# Tuning a nanobody against a Fido domain

## The starting design and how it sits

The target is a Fido domain-containing protein from Chlamydiota, possibly one domain of a longer chain. Many proteins of this family attach AMP to other proteins.

Target sequence: MIFLSVEEVILIHDHLVSAYGGLHGIRDMGLLVSAIEMPKTTMFGEYLHESIFDKSSAYLFHIVCNHAFLDGNKRTGAAATLIFLSQNDCKMKYDMREFEEMVCRVAQGLFSKEEISNFLKHQDK

The binder is a nanobody, a single antibody domain that usually grips its target with three loops, CDR1, CDR2 and CDR3.

Starting nanobody: QVQLQESGGGLVQAGGSLRLSCAASGSILSNLAMGWYRQAPGKEREFVAAITSGGRTAYADSVKGRFTISRDNAKNTVYLQMNSLKPEDTAVYYCAVYGFDGLFEKYWGQGTQVTVSS

Co-folded model of the target and the binder:
Amino acid sequence: MIFLSVEEVILIHDHLVSAYGGLHGIRDMGLLVSAIEMPKTTMFGEYLHESIFDKSSAYLFHIVCNHAFLDGNKRTGAAATLIFLSQNDCKMKYDMREFEEMVCRVAQGLFSKEEISNFLKHQDK
Amino acid sequence: QVQLQESGGGLVQAGGSLRLSCAASGSILSNLAMGWYRQAPGKEREFVAAITSGGRTAYADSVKGRFTISRDNAKNTVYLQMNSLKPEDTAVYYCAVYGFDGLFEKYWGQGTQVTVSS
């Protein structure tokens, strides 16, 4: 399993803000580190987020909801999640309108990590 | 489809230097970021460095001040200058390319061996 690094996510965020607008910068580094470490967190020697989709869900949920960046938390969470899946050879295809809508629901507190994981498991109908 | 060609690996004594290159070709996404990961025997693949098309860089703490990433946007080629090499830098080094245009995909090279002897 190839995890994301904090440095890599900061680079992704910085690129997205430069390309699509918003304020550069990190509001809370501790919350960012927490979000990036969550997929790797173990309890009693076992991952809290076992499958690649559970790990991906944790990235999306915590990057979006921890609000560690000044701007672009939704966009960064989306990008980081898709990159994580791709770099681990998980060849999933999503309708990007549906994907963006799901990310907005996560930001509104309307989607749990379990619901995100279930969304990510399914490529199309 | 993206194709990655790595070169520049080899055997070097501690304190020495190497320069890695990786060229991307094929169905190239615009606005690419490029970078390097490494995998030592028995360890997970880890981030080393990355650079965006706009020239912004990121480095793992373990290589800061010793490694320098650069790119040639016209050739879609990324370079990693590795100075003050240590035995713990011994690994297979993988080129990576990020697609940021609509798909957010990551592509891997085949890897090049870097061996640093004490």
């Amino acid at each position: 399993m190839i995890f994301l690094s904090v440095e890599e996510v900061i680079l992704i965020h910085d690129h997205l803000v430069s390309a699509y607008g918003g304020l550069h910068g990190i509001r809370d580094m501790g919350l960012l580190v927490s979000a990036i470490e969550m997929p790797k967190t173990t309890m009693f020697g076992e991952y809290l987020h076992e499958s690649i989709f559970d790990k991906s869900s944790a990235y999306l949920f915590h990057i979006v909801c921890n609000h560690a960046f000044l701007d672009g938390n939704k966009r960064t969470g989306a990008a980081a999640t898709l990159i994580f899946l791709s770099q681990n050879d998980c060849k999933m295809k999503y309708d990007m309108r549906e994907f963006e809508e799901m990310v907005c629901r996560v930001a509104q507190g309307l989607f749990s990590k379990e619901e995100i994981s279930n969304f990510l498991k399914h490529q199309d109908k | 489809q993206v194709q990655l060609q790595e070169s520049g690996g080899g055997l070097v004594q501690a304190g020495g230097s190497l320069r890695l290159s990786c060229a991307a070709s094929g169905s190239i996404l615009s606005n690419l970021a490029m970078g390097w990961y490494r995998q030592a025997p028995g360890k997970e693949r880890e981030f080393v460095a990355a650079i965006t098309s706009g020239g912004r860089t990121a480095y793992a703490d373990s290589v800061k001040g010793r490694f320098t990433i650069s790119r040639d946007n016209a050739k879609n080629t990324v370079y990693l200058q590795m100075n003050s090499l240590k035995p713990e830098d011994t690994a297979v080094y993988y080129c990576a390319v990020y697609g940021f245009d609509g798909l957010f995909e990551k592509y891997w090279g085949q890897g090049t061996q870097v061996t640093v002897s004490s």

Residues are numbered sequentially along each chain, not by an antibody scheme. Every structure here is a computed model, and each verdict on binding comes from scoring the modelled interface, not from an experiment.

In the starting model, the nanobody lies across two helical stretches of the target, one running from E7 to L16 and the other from A79 to Q87. CDR3 supplies much of the contact. Its F100 rests against target residues I12, H15 and I83, while F104 covers L16, A79, L82 and I83. Y98 hydrogen-bonds to E8 and leans on I83. K106 forms a salt bridge with E8 and hydrogen bonds with S86 and Q87. In CDR2, T52 and A58 sit over L11, and R56 pairs with the acidic D14. Framework residues Y37, R45, F47 and W108 fill in around I2, S5, E8 and Q87.

Each design below is compared with the reference, meaning the best-ranked design so far. At first, that is the starting nanobody.

## CDR3 and the outer part of CDR2

The first design joins two neighboring CDR3 changes, F104V + E105Y. It ranks worse, so the reference stays. V104 keeps A79 and I83 but gives up L16 and L82, and nearby F100 loses I12 and H15. Y105 grazes S86 and M92, where E105 only grazed S86. A likely reason is that valine is too small to cover the greasy patch that phenylalanine spans, though the pair cannot show how much each change contributes.

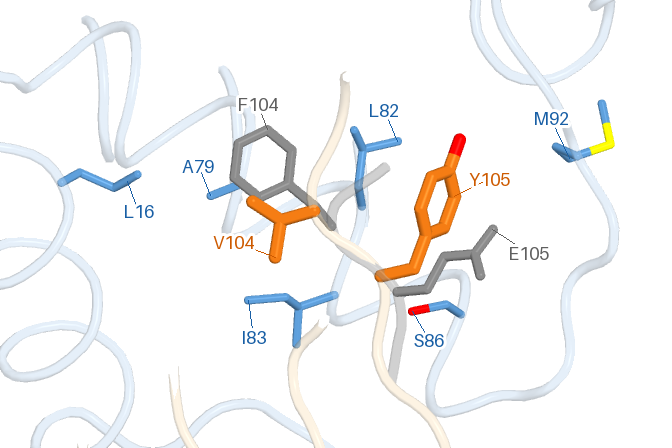
Close-up of F104V + E105Y, with the old side chains in gray, the new ones in orange and target residues L16, A79, L82, I83, S86 and M92 in blue. These views use one predicted model apiece and draw its polar contacts as dashes; the text counts only contacts that most of the models share.

The next design pairs a CDR2 change with one in CDR3, R56Y + F100N. This one also underperforms the reference in silico and is not carried forward. R56 had a salt bridge with the target's D14; Y56 has none and only brushes L11. F100 had three target neighbors, and N100 keeps just a light touch on H15. Small, polar asparagine probably suits the oily I12 and I83 poorly, but with both positions altered, the blame cannot be assigned.

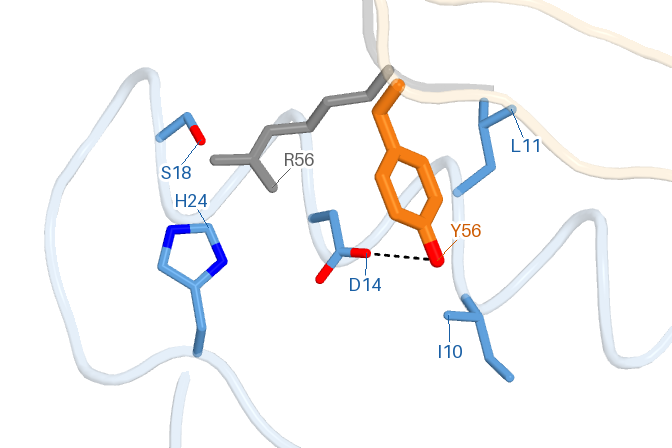
Close-up of R56Y, with target residues I10, L11, D14, S18 and H24.

## The two ends of CDR3

K106Y replaces a lysine near the end of CDR3. The design is far inferior by the score, and K106 stays. In the reference, this lysine reaches E8, I83, S86 and Q87 through a mix of charge, hydrogen bonding and packing. With tyrosine, the model no longer settles on a trustworthy placement, so there are no new contacts to read. One plausible reason is bulk: a broad, rigid ring may not fit where a slim, flexible chain lay.

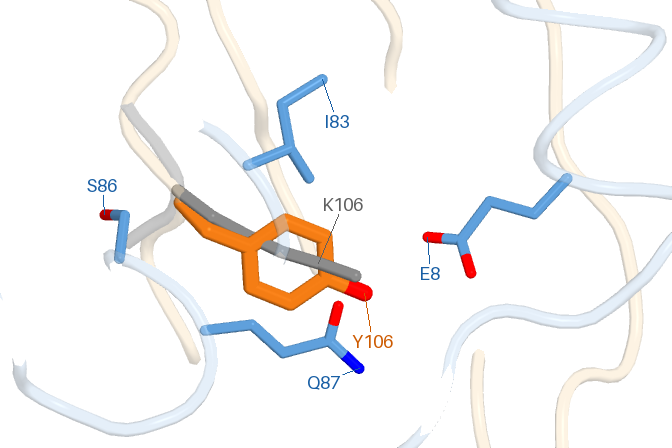
Close-up of K106Y, with target residues E8, I83, S86 and Q87.

At the other end of the loop, Y98R swaps an aromatic residue for a charged one. It ranks far worse, leaving the reference unchanged. Y98 hydrogen-bonds to the target's E8 and also lies against I83. Arginine could in principle attract acidic E8, yet the predicted complex loses its dependable arrangement. Perhaps the position needs an aromatic ring against I83 more than it needs a positive charge.

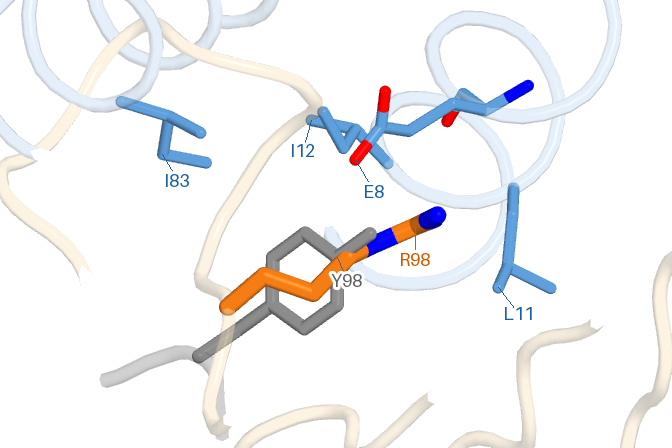
Close-up of Y98R, laid onto the earlier design's pose, with target residues E8, L11, I12 and I83.

## The middle of CDR3

F104L tests position 104 alone, trading one greasy side chain for another. The result is far worse than the reference, and F104 is kept. L104 still meets A79 and L82 but loses L16 and I83. The disturbance spreads: Y98 leaves I83, and framework W108 loses both its packing and its hydrogen bond with Q87. Leucine is oily enough, so the likelier problem is shape, with the flat ring's broad coverage missing.

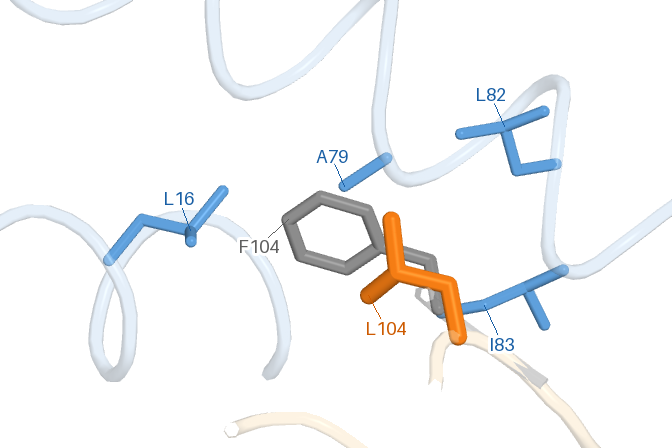
Close-up of F104L, with target residues L16, A79, L82 and I83.

L103I + F104D combines a mild change with a drastic one. Again the design ranks far worse, and neither change is retained. I103 grazes L82 just as L103 did. D104, however, only skims L82 and S86 where F104 had four solid neighbors, and W108 loses its hydrogen bond to Q87. A negative charge is expected to be a poor match for a surface of leucine, isoleucine and alanine, although the pair does not formally isolate that effect.

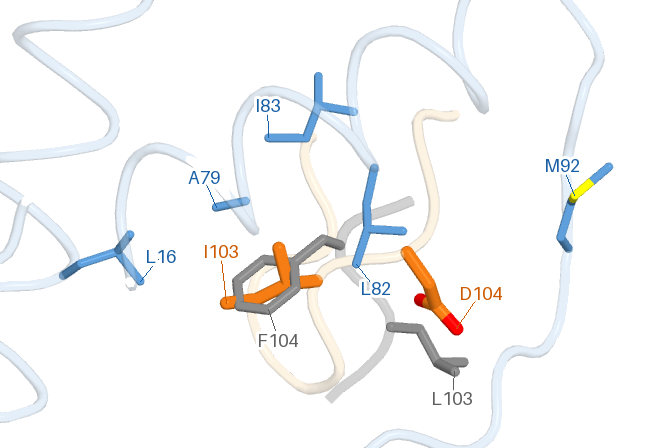
Close-up of L103I + F104D, with target residues L16, A79, L82, I83 and M92.

F100K puts a positive charge on the segment facing I12, H15 and I83. By the score it is inferior to the reference, so F100 remains. All three of the phenylalanine's contacts vanish, and K100 finds no lasting partner on the target. The likely reason is polarity: a charged lysine gains little from lying against isoleucines and tends to stay in water.

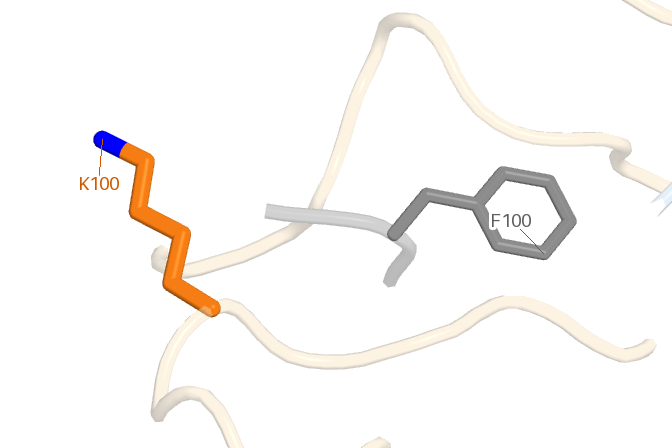
Close-up of F100K, with the old binder laid onto the new pose and no target residue close enough to be drawn.

F100L keeps the same position oily but removes the ring. This design ranks better and becomes the new reference. Its contacts do not explain why: L100 rests against H15 alone, while F100 also met I12 and I83. A smaller, more flexible side chain may simply sit more comfortably here, but that is a guess beyond what the contact pattern shows.

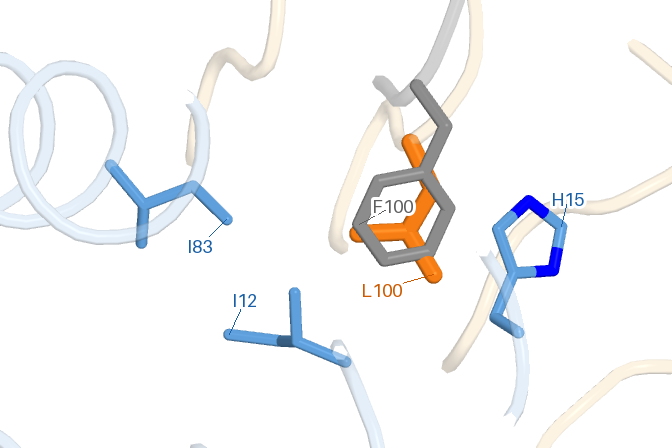
Close-up of F100L, with target residues I12, H15 and I83.

## CDR1 and the CDR3 stem

A33L moves to CDR1, where A33 makes no lasting contact with the target. The change outperforms the reference in silico and is carried forward with F100L. L33 now reaches L11 and I12, and L100 regains I83. There is a cost, since W108 loses its packing on I2 and its hydrogen bond to Q87. Presumably the larger oily side chain gains more by covering two greasy target residues than is lost at the edge.

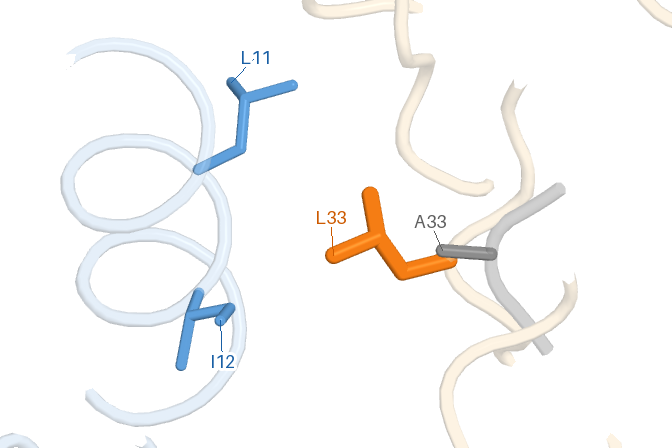
Close-up of A33L, with target residues L11 and I12.

F104P + K106I returns to two CDR3 positions at once. It ranks better, and both changes join the reference. P104 covers A79, L82 and I83, the same three residues F104 touches in the current reference. I106 gives up the salt bridge with E8 and the side-chain hydrogen bond to Q87, but retains the backbone hydrogen bond to S86 and the packing on S86 and Q87. Elsewhere, Y37 exchanges I2 for a hydrogen bond to Q87, N31's backbone bonds to H15, and E44 meets M1. Keeping the greasy patch covered may matter more than the lost charge pair, but the two changes cannot be credited separately.

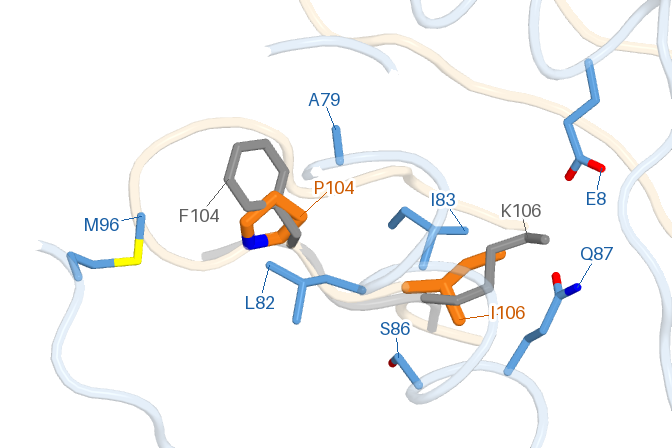
Close-up of F104P + K106I, with target residues E8, A79, L82, I83, S86, Q87 and M96.

## CDR2 over the first helical stretch

R56S shortens the CDR2 arginine that pairs with D14. It ranks level with the reference, which keeps R56. The salt bridge and the packing on L11 and D14 disappear, but S56 makes a hydrogen bond to D14. That smaller polar link may be enough to offset the loss.

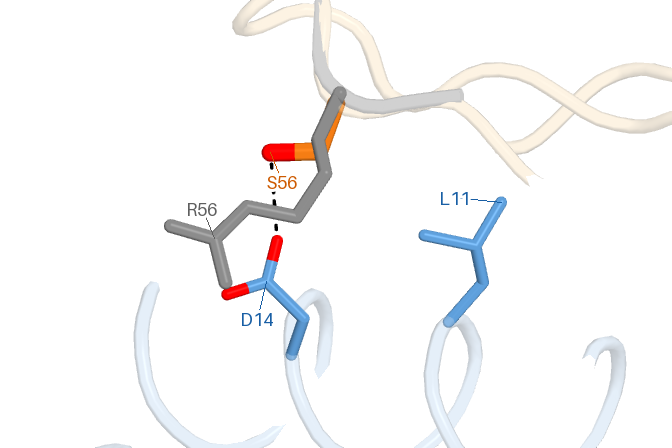
Close-up of R56S, with target residues L11 and D14.

A58Y enlarges a small residue that sits against E7 and L11. The design falls far behind the reference by the score, and A58 stays. On paper Y58 gains: it packs on I10, L11 and D14 and hydrogen-bonds to D14. Its neighbors pay for this, as F47 shifts from E8 toward E7 and L11, while Y98 and L100 both lose I12. The probable reason is size, with the ring pushing the surrounding contacts out of place.

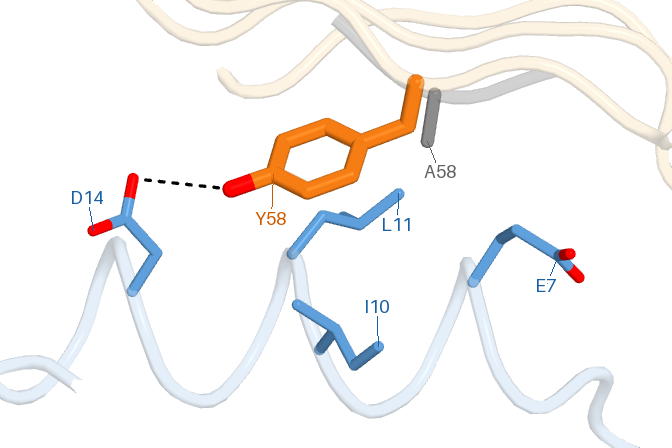
Close-up of A58Y, with target residues E7, I10, L11 and D14.

A58T is a gentler enlargement at the same spot. It too ranks worse, though not by the large margin seen with tyrosine, and alanine is retained. T58 keeps E7 and L11 and even adds a side-chain hydrogen bond to the backbone of E7. The contacts therefore do not account for the drop; a tight fit that penalizes even modest extra bulk would be consistent with both variants.

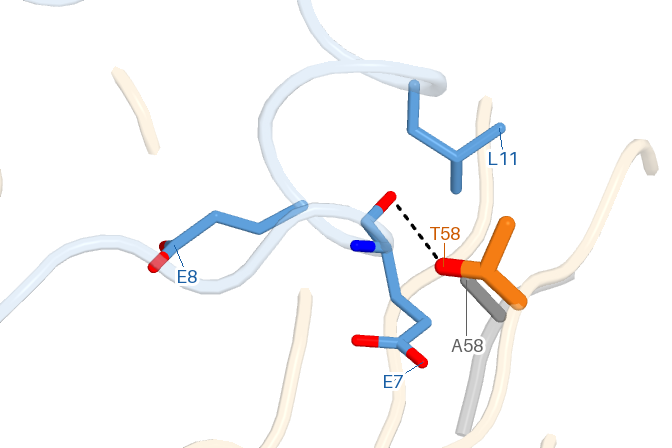
Close-up of A58T, with target residues E7, E8 and L11.

## The CDR3 rim and CDR1

L103W puts a large aromatic residue at the rim of CDR3. It scores about the same as the reference and is not adopted. L103 now rests against L82, Y94 and M96; W103 keeps all three and adds F99. Extra contact brings no clear predicted gain, perhaps because this rim contributes little.

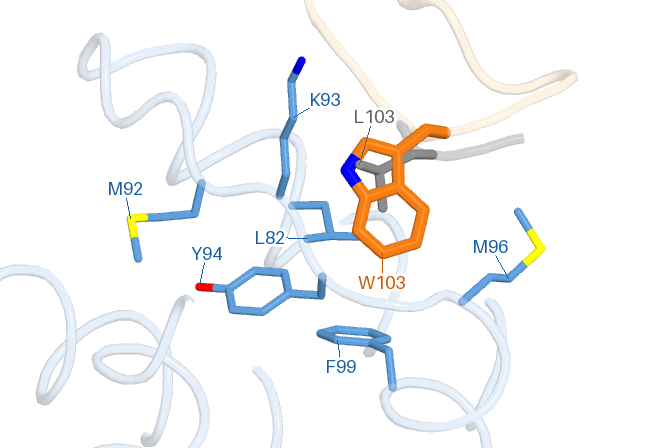
Close-up of L103W, with target residues L82, M92, K93, Y94, M96 and F99.

L100V trims the leucine introduced earlier. The shorter version ranks worse, so L100 holds its place. V100 keeps H15 and picks up L16 but loses I12 and I83, and L103 drops its contact with L82. Valine is probably too short to reach both isoleucines, even though it is just as greasy in character.

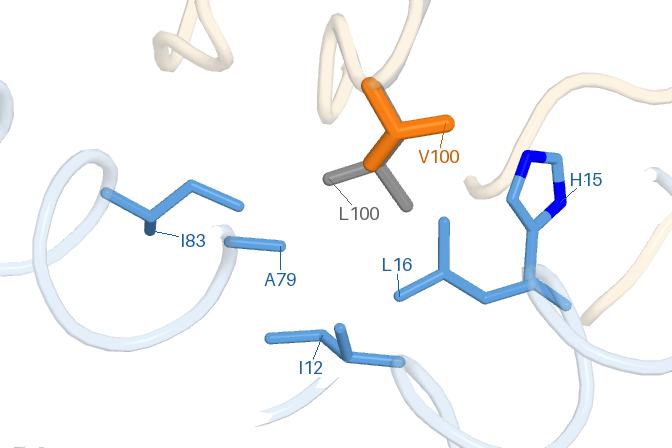
Close-up of L100V, with target residues I12, H15, L16, A79 and I83.

L103P takes the rim position the other way, toward a compact residue. There is no real difference in rank, and L103 remains. P103 touches nothing on the target for long, and N31 loses its backbone hydrogen bond to H15. That so much contact can go at no predicted cost again suggests a minor role for this side chain.

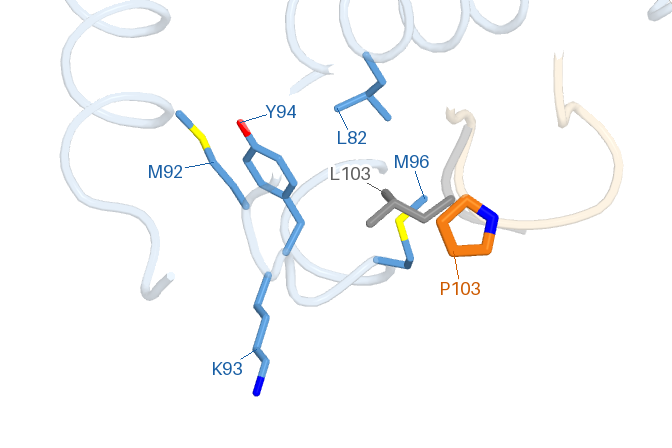
Close-up of L103P, with target residues L82, M92, K93, Y94 and M96.

N31Y alters the CDR1 residue whose backbone bonds to H15. The design ties with the reference, and N31 is kept. Y31 makes no lasting contact, and the backbone hydrogen bond is gone. That bond seems to add little to the predicted binding, and the bulkier side chain offers nothing in its place.

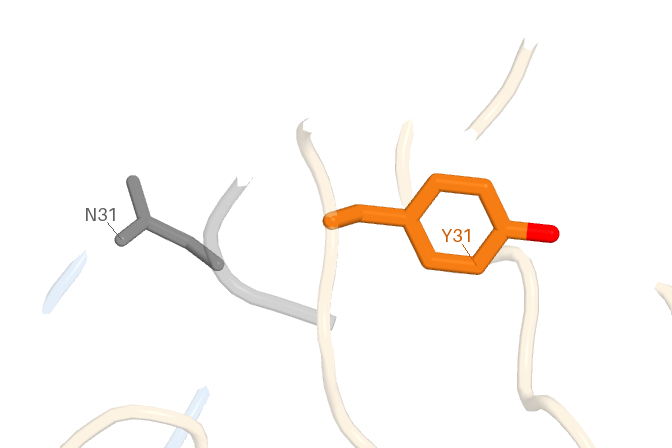
Close-up of N31Y, with the old binder laid onto the new pose and no target residue close enough to be drawn.

The best design overall carries F100L, A33L, F104P and K106I. It ranks far better than the starting nanobody, and its modelled interface is confident.

Final nanobody: QVQLQESGGGLVQAGGSLRLSCAASGSILSNLLMGWYRQAPGKEREFVAAITSGGRTAYADSVKGRFTISRDNAKNTVYLQMNSLKPEDTAVYYCAVYGLDGLPEIYWGQGTQVTVSS

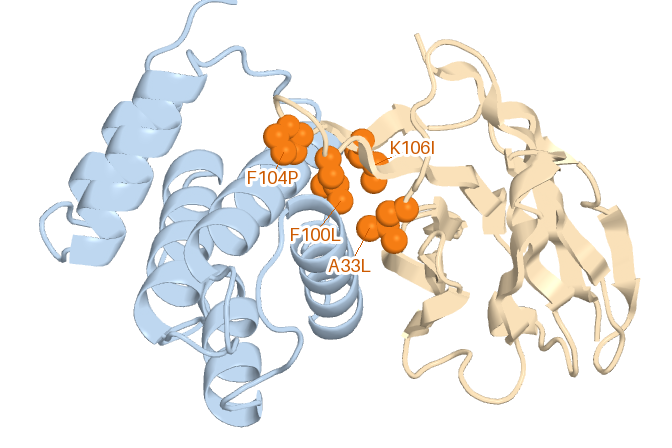
The whole final complex, with the target in pale blue, the binder in pale orange and the side chains that differ from the start as orange spheres.

## What this target wants from a binder

The predictions favor a binder that covers the greasy surface between the two helical stretches. Position 100 does best with leucine: phenylalanine and valine rank lower, and lysine fails to engage. Position 33 favors leucine over alanine, reaching L11 and I12.

Position 104 should keep A79, L82 and I83 covered. Leucine alone is a poor substitute for phenylalanine there, while proline does well alongside K106I. At 106, isoleucine is acceptable in that pairing, so the salt bridge with E8 is not indispensable, but tyrosine is best avoided. Y98 is worth keeping, since arginine in its place costs the model its confident arrangement.

Position 58 wants to stay as small as alanine; extra hydrogen bonds do not rescue larger residues. Position 56 needs only a polar partner for D14, with serine and arginine ranking alike. Positions 103 and 31 tolerate varied side chains, which makes them reasonable places to adjust other properties.

The broader lesson is that counting contacts is not enough. In these models, a side chain that fits without disturbing its neighbors tends to outrank one that gains a bond by crowding them.